Target, a cystatin domain-containing protein from Ancylostoma ceylanicum: MRTLIAVLALCALTYTKNCPKMIKKITQRKIDNVNTVAFVTVTNATEKGKKKVYDLLYETYFDVNDKPAPRQWSVRRTITIECDRVKLRVGDDYFLGCKSENTDCKFVRPYGDLTTTENKLLKLQ

Starting design, a 67-residue minibinder: GLRLREGFLDRLEPYLDEFQAVVGDDEALYDLYRRHFPDIAAISAPEVALKRVRRMLAILRRQRERQ

The two are predicted to dock like this:
Amino acid sequence: MRTLIAVLALCALTYTKNCPKMIKKITQRKIDNVNTVAFVTVTNATEKGKKKVYDLLYETYFDVNDKPAPRQWSVRRTITIECDRVKLRVGDDYFLGCKSENTDCKFVRPYGDLTTTENKLLKLQ
Amino acid sequence: GLRLREGFLDRLEPYLDEFQAVVGDDEALYDLYRRHFPDIAAISAPEVALKRVRRMLAILRRQRERQ
Repeated sequence: MRTLIAVLALCALTYTKNCPKMIKKITQRKIDNVNTVAFVTVTNATEKGKKKVYDLLYETYFDVNDKPAPRQWSVRRTITIECDRVKLRVGDDYFLGCKSENTDCKFVRPYGDLTTTENKLLKLQ
Repeated sequence: GLRLREGFLDRLEPYLDEFQAVVGDDEALYDLYRRHFPDIAAISAPEVALKRVRRMLAILRRQRERQ
């Protein structure tokens, strides 16, 4: 009984809320603070309580420098955003920076708002 | 820096000229998209798919022009 309680408590302590920031500028420093950057299209959106669940179609998936990358890549993933400061639009494209593929995400940036400098940083030009 | 792992841009690039030839025709473009990429074309509504492929083609054109 104690062992089961201790395991549950450890799981709760390691939980990280997935609440990226909608940023107005991607910089090399922000890229270096994540392990992956993904160019994604939002194909569906649903709400489950205070959580927003998005279906994502991955256009391009980048490893950041030599950081460990997720071992599996999928063209489709669902992301759950657990805060109100970010709202994504179905049919729009975003750059998503995460410590893991779709969890512990630090930033999201609309593709439509990218500057020339940001396009170069993201290998689009 | 960023290192590409996998992406739709790489899958689309060999067909750039073929897709570009019909880029302004919704029906022809969507039909072509479904023929080459049936695994992903059905994931989203046609208008989302068309917006997506046009955006990817624009990126590929810019990359070719800057060689």

The site lay mostly on the target's strands. The binder's N-terminal strand paired with the target backbone at Tyr61 and Asp63, placing binder Leu2 among target Ile31, Val37, Phe62 and Leu122. The binder's last helix ran across target Phe39 and the acidic Glu59, Asp92 and Asp93, while a binder loop rested near target Thr43. All structures and outcomes here were computed, so experiments might show different effects on binding.

## Variant 1: I43R

I43R made the starting design a poorer predicted binder and was dropped. Binder Ile43, in the loop, had rested against target Thr43 and Arg76. An arginine there may have been repelled by Arg76, but the model could not place the variant reliably, so its contacts were unknown.

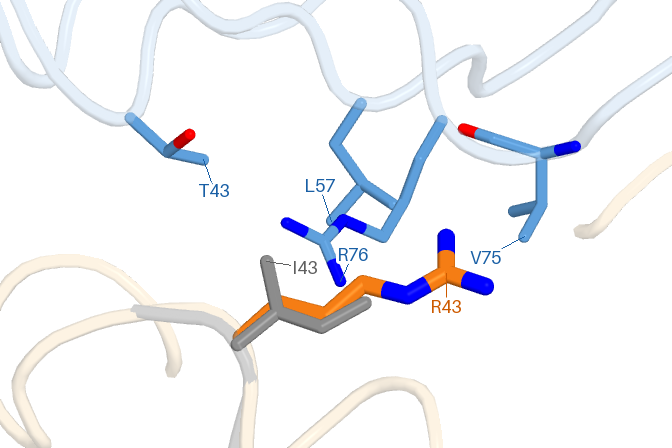
I43R overlaid on the earlier pose, with the old side chain gray, the new one orange, and target Thr43, Leu57, Val75 and Arg76 blue. Throughout, dashed lines are the polar contacts of just the one model drawn; the text counts only contacts that most of the models share.

## Variant 2: R3P

With R3P, the design ranked worse than the start, which stayed in place. Binder Arg3 had made both a backbone hydrogen bond and a salt bridge with target Asp63. No dependable pose emerged, but proline has neither a backbone NH nor a charge, and probably disrupted the strand pairing.

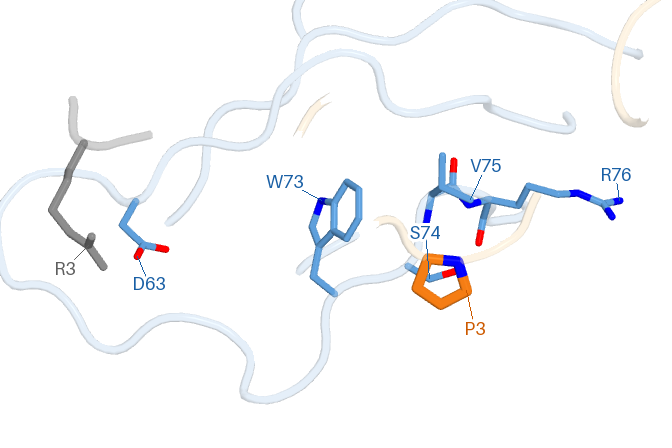
R3P overlaid on the earlier pose, with target Asp63, Trp73 and Arg76.

## Variant 3: L4Q and E6G

Together, L4Q and E6G were predicted to strengthen binding greatly, and both were carried forward. In the binder strand, Gln4 kept leucine's contacts with target Thr60 and Phe62 and added a hydrogen bond to Thr60. Gly6 gave up glutamate's contact with target Trp73, but its backbone now bonded to Thr60 as well as Tyr61.

Binder Phe8 also gained a backbone bond to target Tyr58. Glycine's flexibility may have let the strand pair more closely, though this variant alone could not separate the edits.

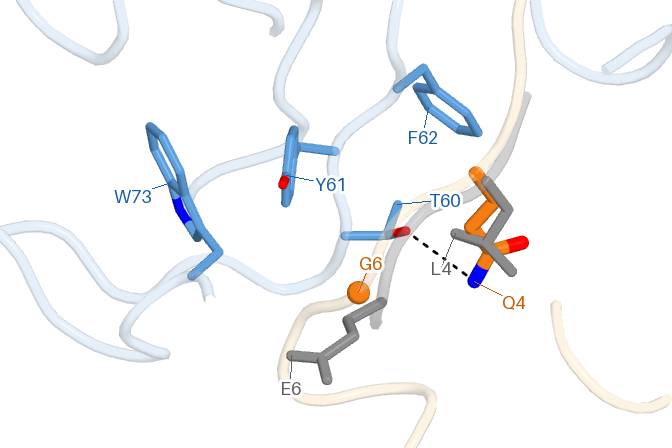
L4Q and E6G beside target Thr60, Tyr61, Phe62 and Trp73.

## Variant 4: L16I

Adding L16I gave a far better predicted binder, which became the best design so far. Neither leucine nor isoleucine at this position in the binder's second helix touched the target consistently. Elsewhere, binder Leu9 gained contact with target Glu59, while binder Arg52 exchanged its bonds to target Gly91 and Asp93 for contact with Leu57. The beta-branched side chain may have shifted the helices, but the contacts did not clearly explain so large a gain.

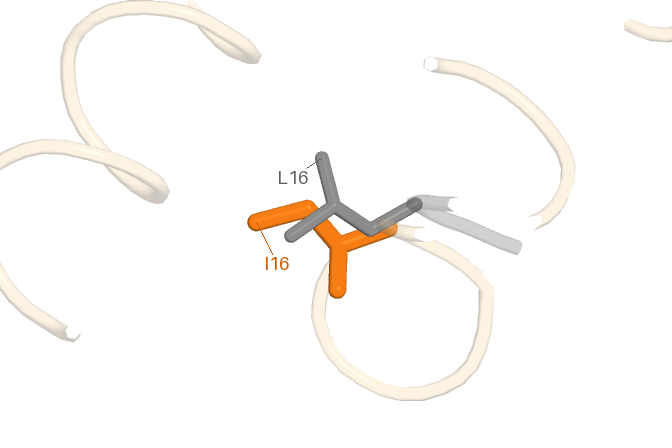
L16I in the binder, with no target residue near enough to draw.

## Variant 5: L2A

L2A left the design far less likely to bind, by the model, and was discarded. Binder Leu2 had nestled among target Ile31, Phe62, Val64 and Leu122. The variant's placement was uncertain, but alanine's single methyl group would be expected to leave much of this hydrophobic patch uncovered.

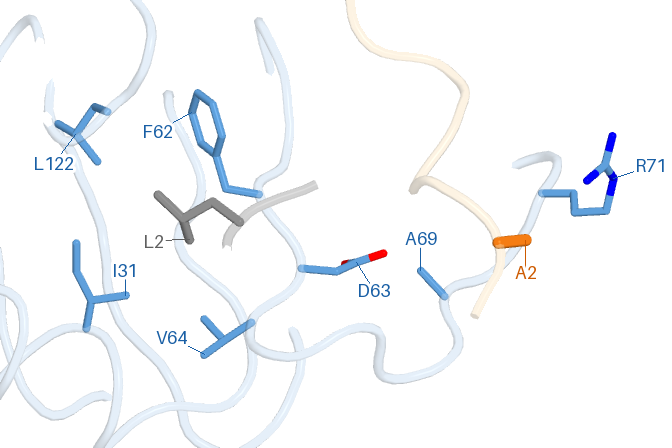
L2A overlaid on the earlier pose, near target Ile31, Phe62, Val64 and Leu122.

## Variant 6: I43R

On the design now carrying L4Q, E6G and L16I, I43R ranked better and was kept. Where isoleucine had leaned on target Thr43 and Arg76, binder Arg43 lay along Leu57 and Arg77, hydrogen bonded to the backbone of target Leu56, and bonded through its own backbone to Thr43.

These gains apparently outweighed the nearby positive charge of Arg77. Since the same edit had hurt the starting design, the intervening edits probably changed how the loop met the target.

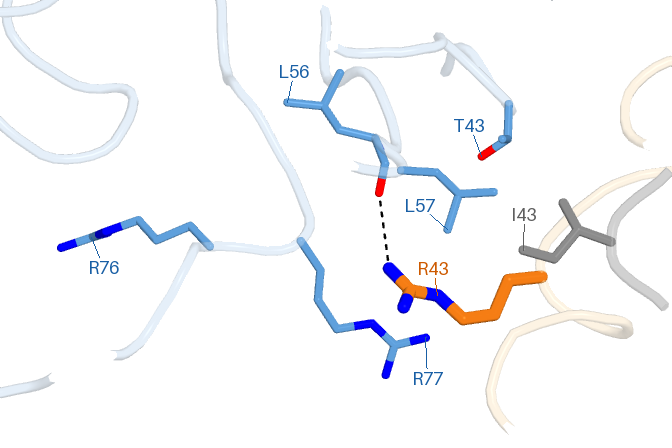
I43R among target Thr43, Leu56, Leu57, Arg76 and Arg77.

## Variant 7: R3P and K51E

The combination of R3P and K51E was predicted to weaken binding sharply, so neither was retained. Binder Arg3 had paired with target Asp63, and binder Lys51 had bonded to the backbone of target Gly91 and formed a salt bridge with Asp92. There was no trustworthy pose to inspect. Proline had already hurt on its own, and a glutamate facing Asp92 could have added repulsion.

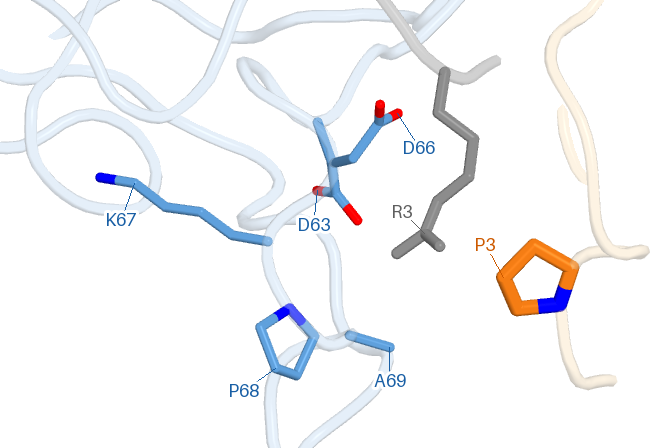
R3P overlaid on the earlier pose, with target Asp63 and Asp66 through Ala69.

## Variant 8: V48S and R52E

V48S with R52E ranked far worse and was set aside. In the binder's last helix, Val48 had covered target Thr43 and Gly91, while Arg52 had lain against target Thr41 and Leu57 and formed a salt bridge with Glu59. The model settled on no clear arrangement. Either charge reversal beside Glu59 or the loss of valine's nonpolar contact could have contributed.

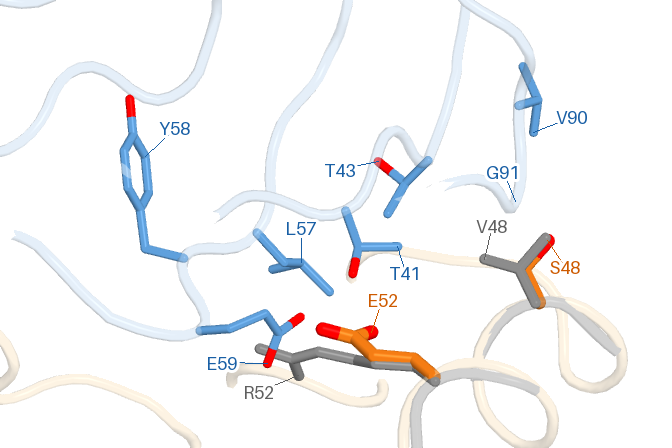
V48S and R52E overlaid on the earlier pose, near target Thr41, Thr43, Leu57, Glu59 and Gly91.

## Variant 9: L2Y and L9R

L2Y and L9R produced a much poorer predicted binder and were not adopted. Binder Tyr2 still touched target Phe62 and bonded to the Leu121 backbone, but lacked leucine's contacts with Ile31, Val37 and Leu122. Binder Arg9 kept the backbone bond to target Glu59 while losing the packing against Phe39 and Glu59.

Binder Gly6 also lost its bonds to target Thr60 and Tyr61. The larger, more polar side chains seemed to loosen the strand, although their separate effects were unknown.

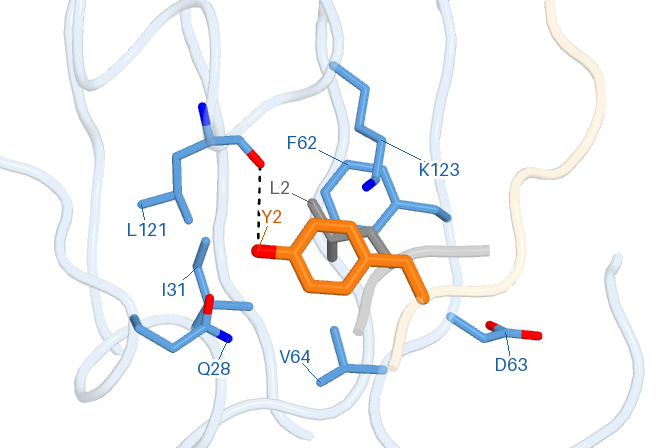
L2Y beside target Ile31, Phe62, Leu121 and Lys123.

## Variant 10: R66T

R66T left the ranking about the same, and the best design so far kept its arginine. Binder Arg66 had touched the target's terminal Gln125 and hydrogen bonded to its backbone, whereas the shorter threonine only grazed it. This contact between the chain ends appeared to contribute little.

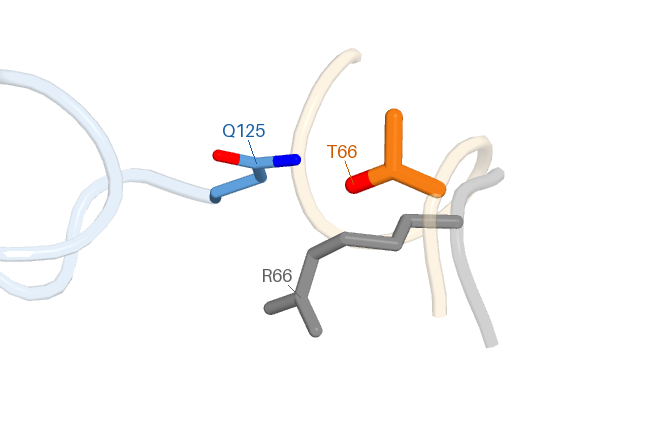
R66T next to target Gln125.

## Variant 11: R43A

By the model, R43A made the design much less likely to bind, so Arg43 stayed. Alanine merely brushed target Thr43 and Arg76, without arginine's hydrogen bonds to Thr43 and Leu56 or its packing along Leu57 and Arg77. Farther away, binder Gly6 lost its bond to target Tyr61. In this background, the loop seemed to depend on a long side chain able to reach the target backbone.

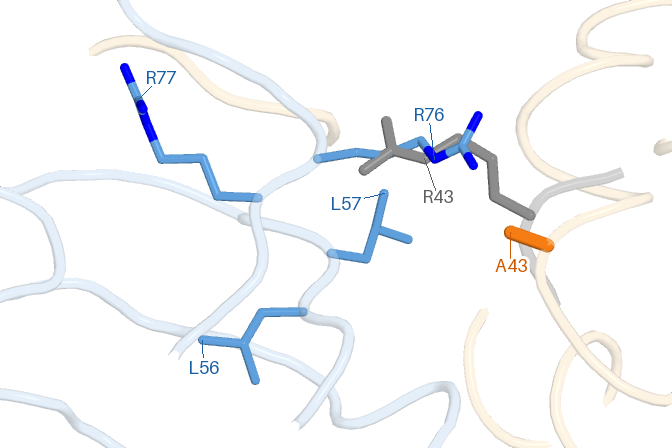
R43A facing target Leu56, Leu57, Arg76 and Arg77.

## Variant 12: R5K

Predicted binding hardly changed with R5K, which was not carried forward. Like arginine, binder Lys5 paired with the backbone of target Tyr61, lay over Tyr61, Phe62 and Asp63, and formed a salt bridge with Asp63. Only the contact with target Trp73 disappeared, suggesting that it was dispensable.

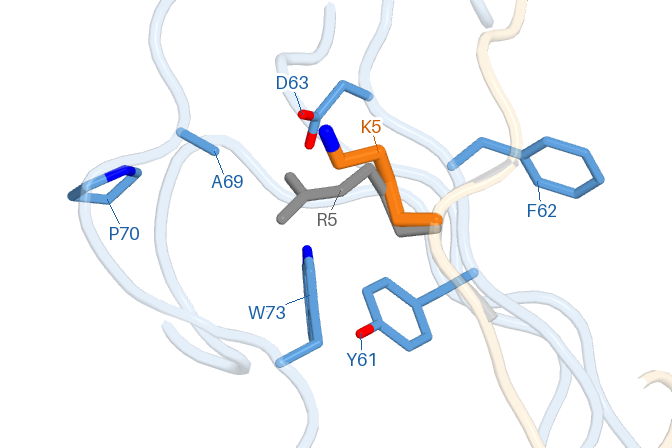
R5K alongside target Tyr61, Phe62, Asp63 and Trp73.

## Variant 13: R5I

The R5I variant ranked about level with the best design so far and did not replace it. Binder Ile5 preserved the backbone pairing and all the packing, including that against target Trp73, but could not form the salt bridge with Asp63. Taken with R5K, this suggested that strand pairing and surface coverage mattered more here than charge.

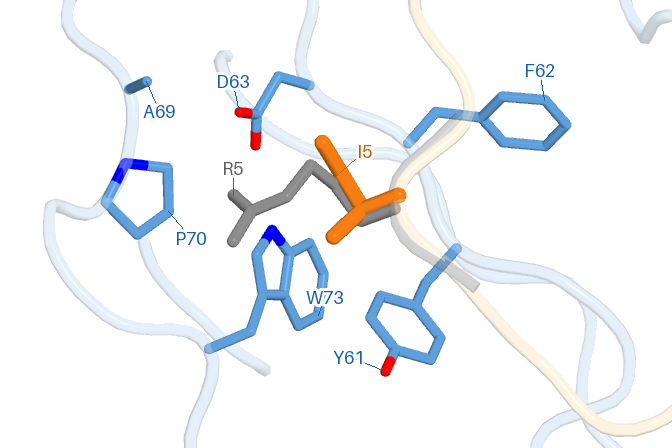
R5I against target Tyr61, Phe62, Asp63 and Trp73.

## Variant 14: L2I and R52K

Combining L2I and R52K gave a far poorer predicted binder, and both were dropped. Binder Leu2 had fitted the hydrophobic patch around target Phe62, and binder Arg52 had spanned target Thr41, Leu57 and Glu59. The new contacts could not be assigned reliably.

Both edits preserved chemical class, which pointed to shape as the problem. Isoleucine branches closer to the backbone, and lysine lacks arginine's flat guanidinium group. Either change, or both, could have been responsible.

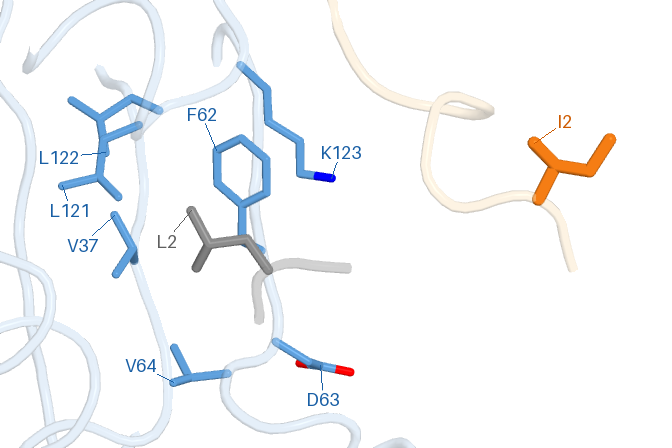
L2I overlaid on the earlier pose, near target Val37, Phe62, Leu122 and Lys123.

## Variant 15: S44A

With S44A, the design was about as likely to bind as before, by the model, and serine was retained. Both side chains at this binder loop position rested against target Thr43, so the hydroxyl group apparently added little.

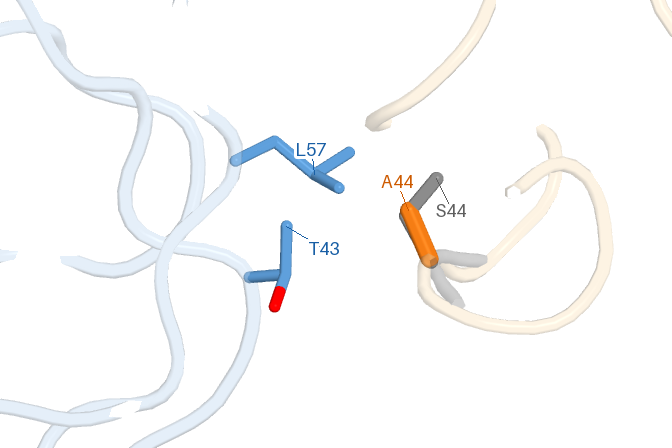
S44A beside target Thr43 and Leu57.

## Variant 16: Y33L and K51S

Y33L plus K51S ranked far worse and went no further. Binder Tyr33 had only skimmed target Leu57, whereas Lys51 had engaged target Gly91 and Asp92. Neither replacement made lasting contact with the target, and binder Ile40, Arg43 and Arg55 each lost an interaction too. The missing salt bridge was a plausible cause, but Y33L could also have disturbed the binder's own packing.

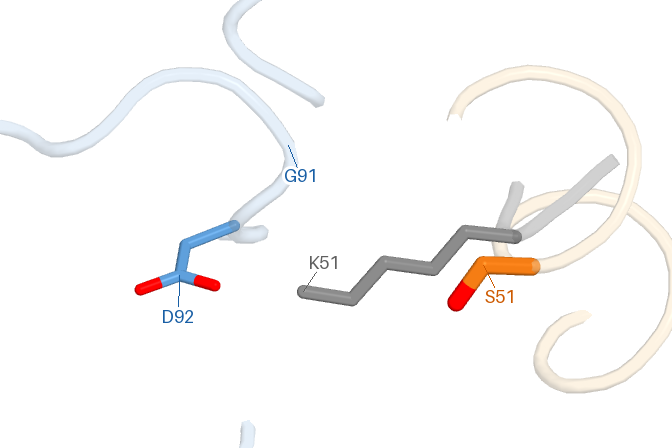
K51S opposite target Gly91 and Asp92.

## Variant 17: R3K and R66M

R3K and R66M together had no clear effect on predicted binding and were left out. Binder Lys3 kept the backbone bond to target Asp63 without the salt bridge, and binder Met66 touched target Gln125 without the hydrogen bond. Binder Gly1 picked up another bond to target Asn65. Set against R3P, this suggested that position 3 contributed mainly through its backbone.

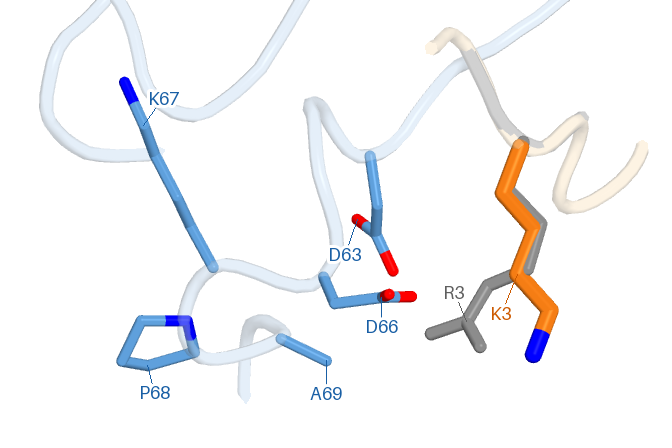
R3K with target Asp63 and Asp66 through Ala69.

## Variant 18: L2Q

L2Q was predicted to weaken binding greatly, so leucine remained. Binder Leu2 had packed among target Ile31, Val37, Phe62 and Leu122, and the model found no convincing placement for the variant. Glutamine is roughly leucine's size, so its polar amide was probably a poor match for these nonpolar neighbors.

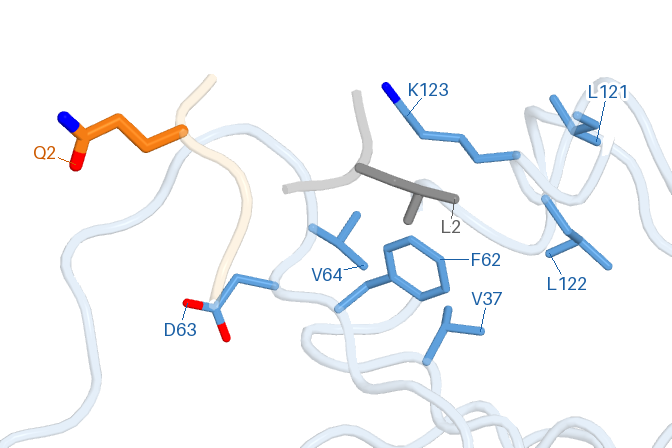
L2Q overlaid on the earlier pose, beside target Val37, Phe62, Val64 and Leu122.

## Variant 19: Q4L

Restoring the starting residue with Q4L ranked about the same, and Gln4 stayed. Binder Leu4 lay against target Thr60 and Phe62, while the hydrogen bonds from binder positions 4 and 6 to Thr60 disappeared. Those bonds therefore seemed optional. E6G became the likelier source of the gain in variant 3, although it was never tried alone and the background had since changed.

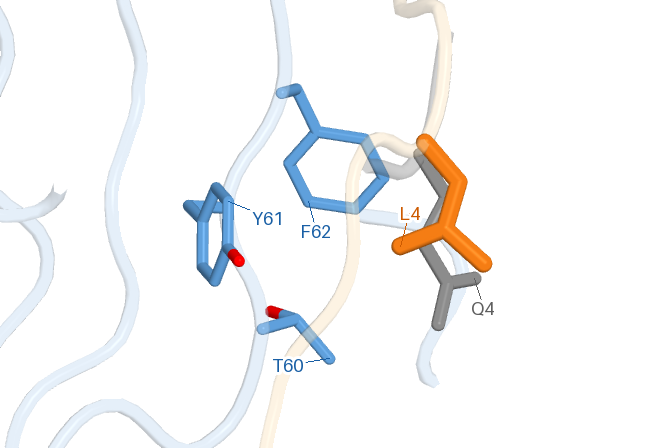
Q4L next to target Thr60, Tyr61 and Phe62.

## The final design

The best design overall was variant 6, carrying L4Q, E6G, L16I and I43R. It ranked far better than the start, and its interface was predicted with confidence.

Final sequence: GLRQRGGFLDRLEPYIDEFQAVVGDDEALYDLYRRHFPDIAARSAPEVALKRVRRMLAILRRQRERQ

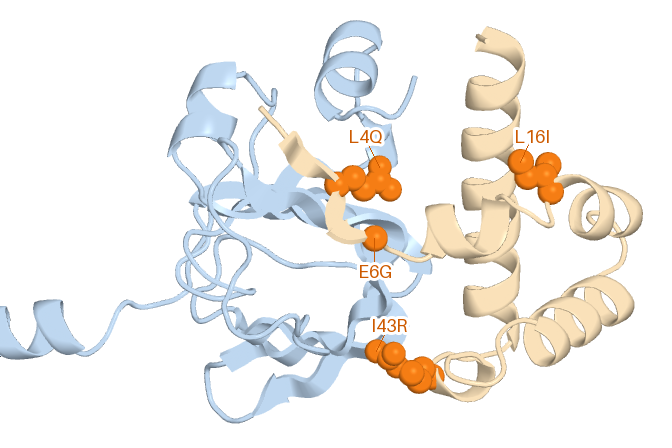
The final complex, with the target pale blue, the binder pale orange, and side chains that differ from the start as orange spheres.

## What the target wanted from a binder

The predictions favored a binder strand paired with target Tyr61 and Asp63 and anchored by leucine at position 2, in the hydrophobic patch around target Phe62. Small or polar replacements there were heavily penalized, as were the paired edits containing tyrosine or isoleucine. Binder positions 3 to 5 accepted other side chains when backbone pairing survived, but proline at 3 was disfavored. Glycine at 6 was probably helpful.

Across the rest of the site, the model favored positive residues facing the target's acids: binder Lys51 at Asp92 and Arg52 at Glu59, with the unedited Arg55 at Asp93. Nonpolar binder residues, including Leu9 and Val48, supplied packing nearby. Every variant that altered position 9, 48, 51 or 52 ranked far worse, so acidic or shortened replacements for Lys51 and Arg52 looked best avoided, though all that evidence came from paired edits.

Arginine at binder position 43, reaching the backbone of target Leu56, was favored only once the other retained edits were present. Binder positions 44 and 66 tolerated the replacements tried. The predictions also strongly favored isoleucine over leucine at binder position 16, away from the interface, perhaps because it helped position the residues that did touch the target.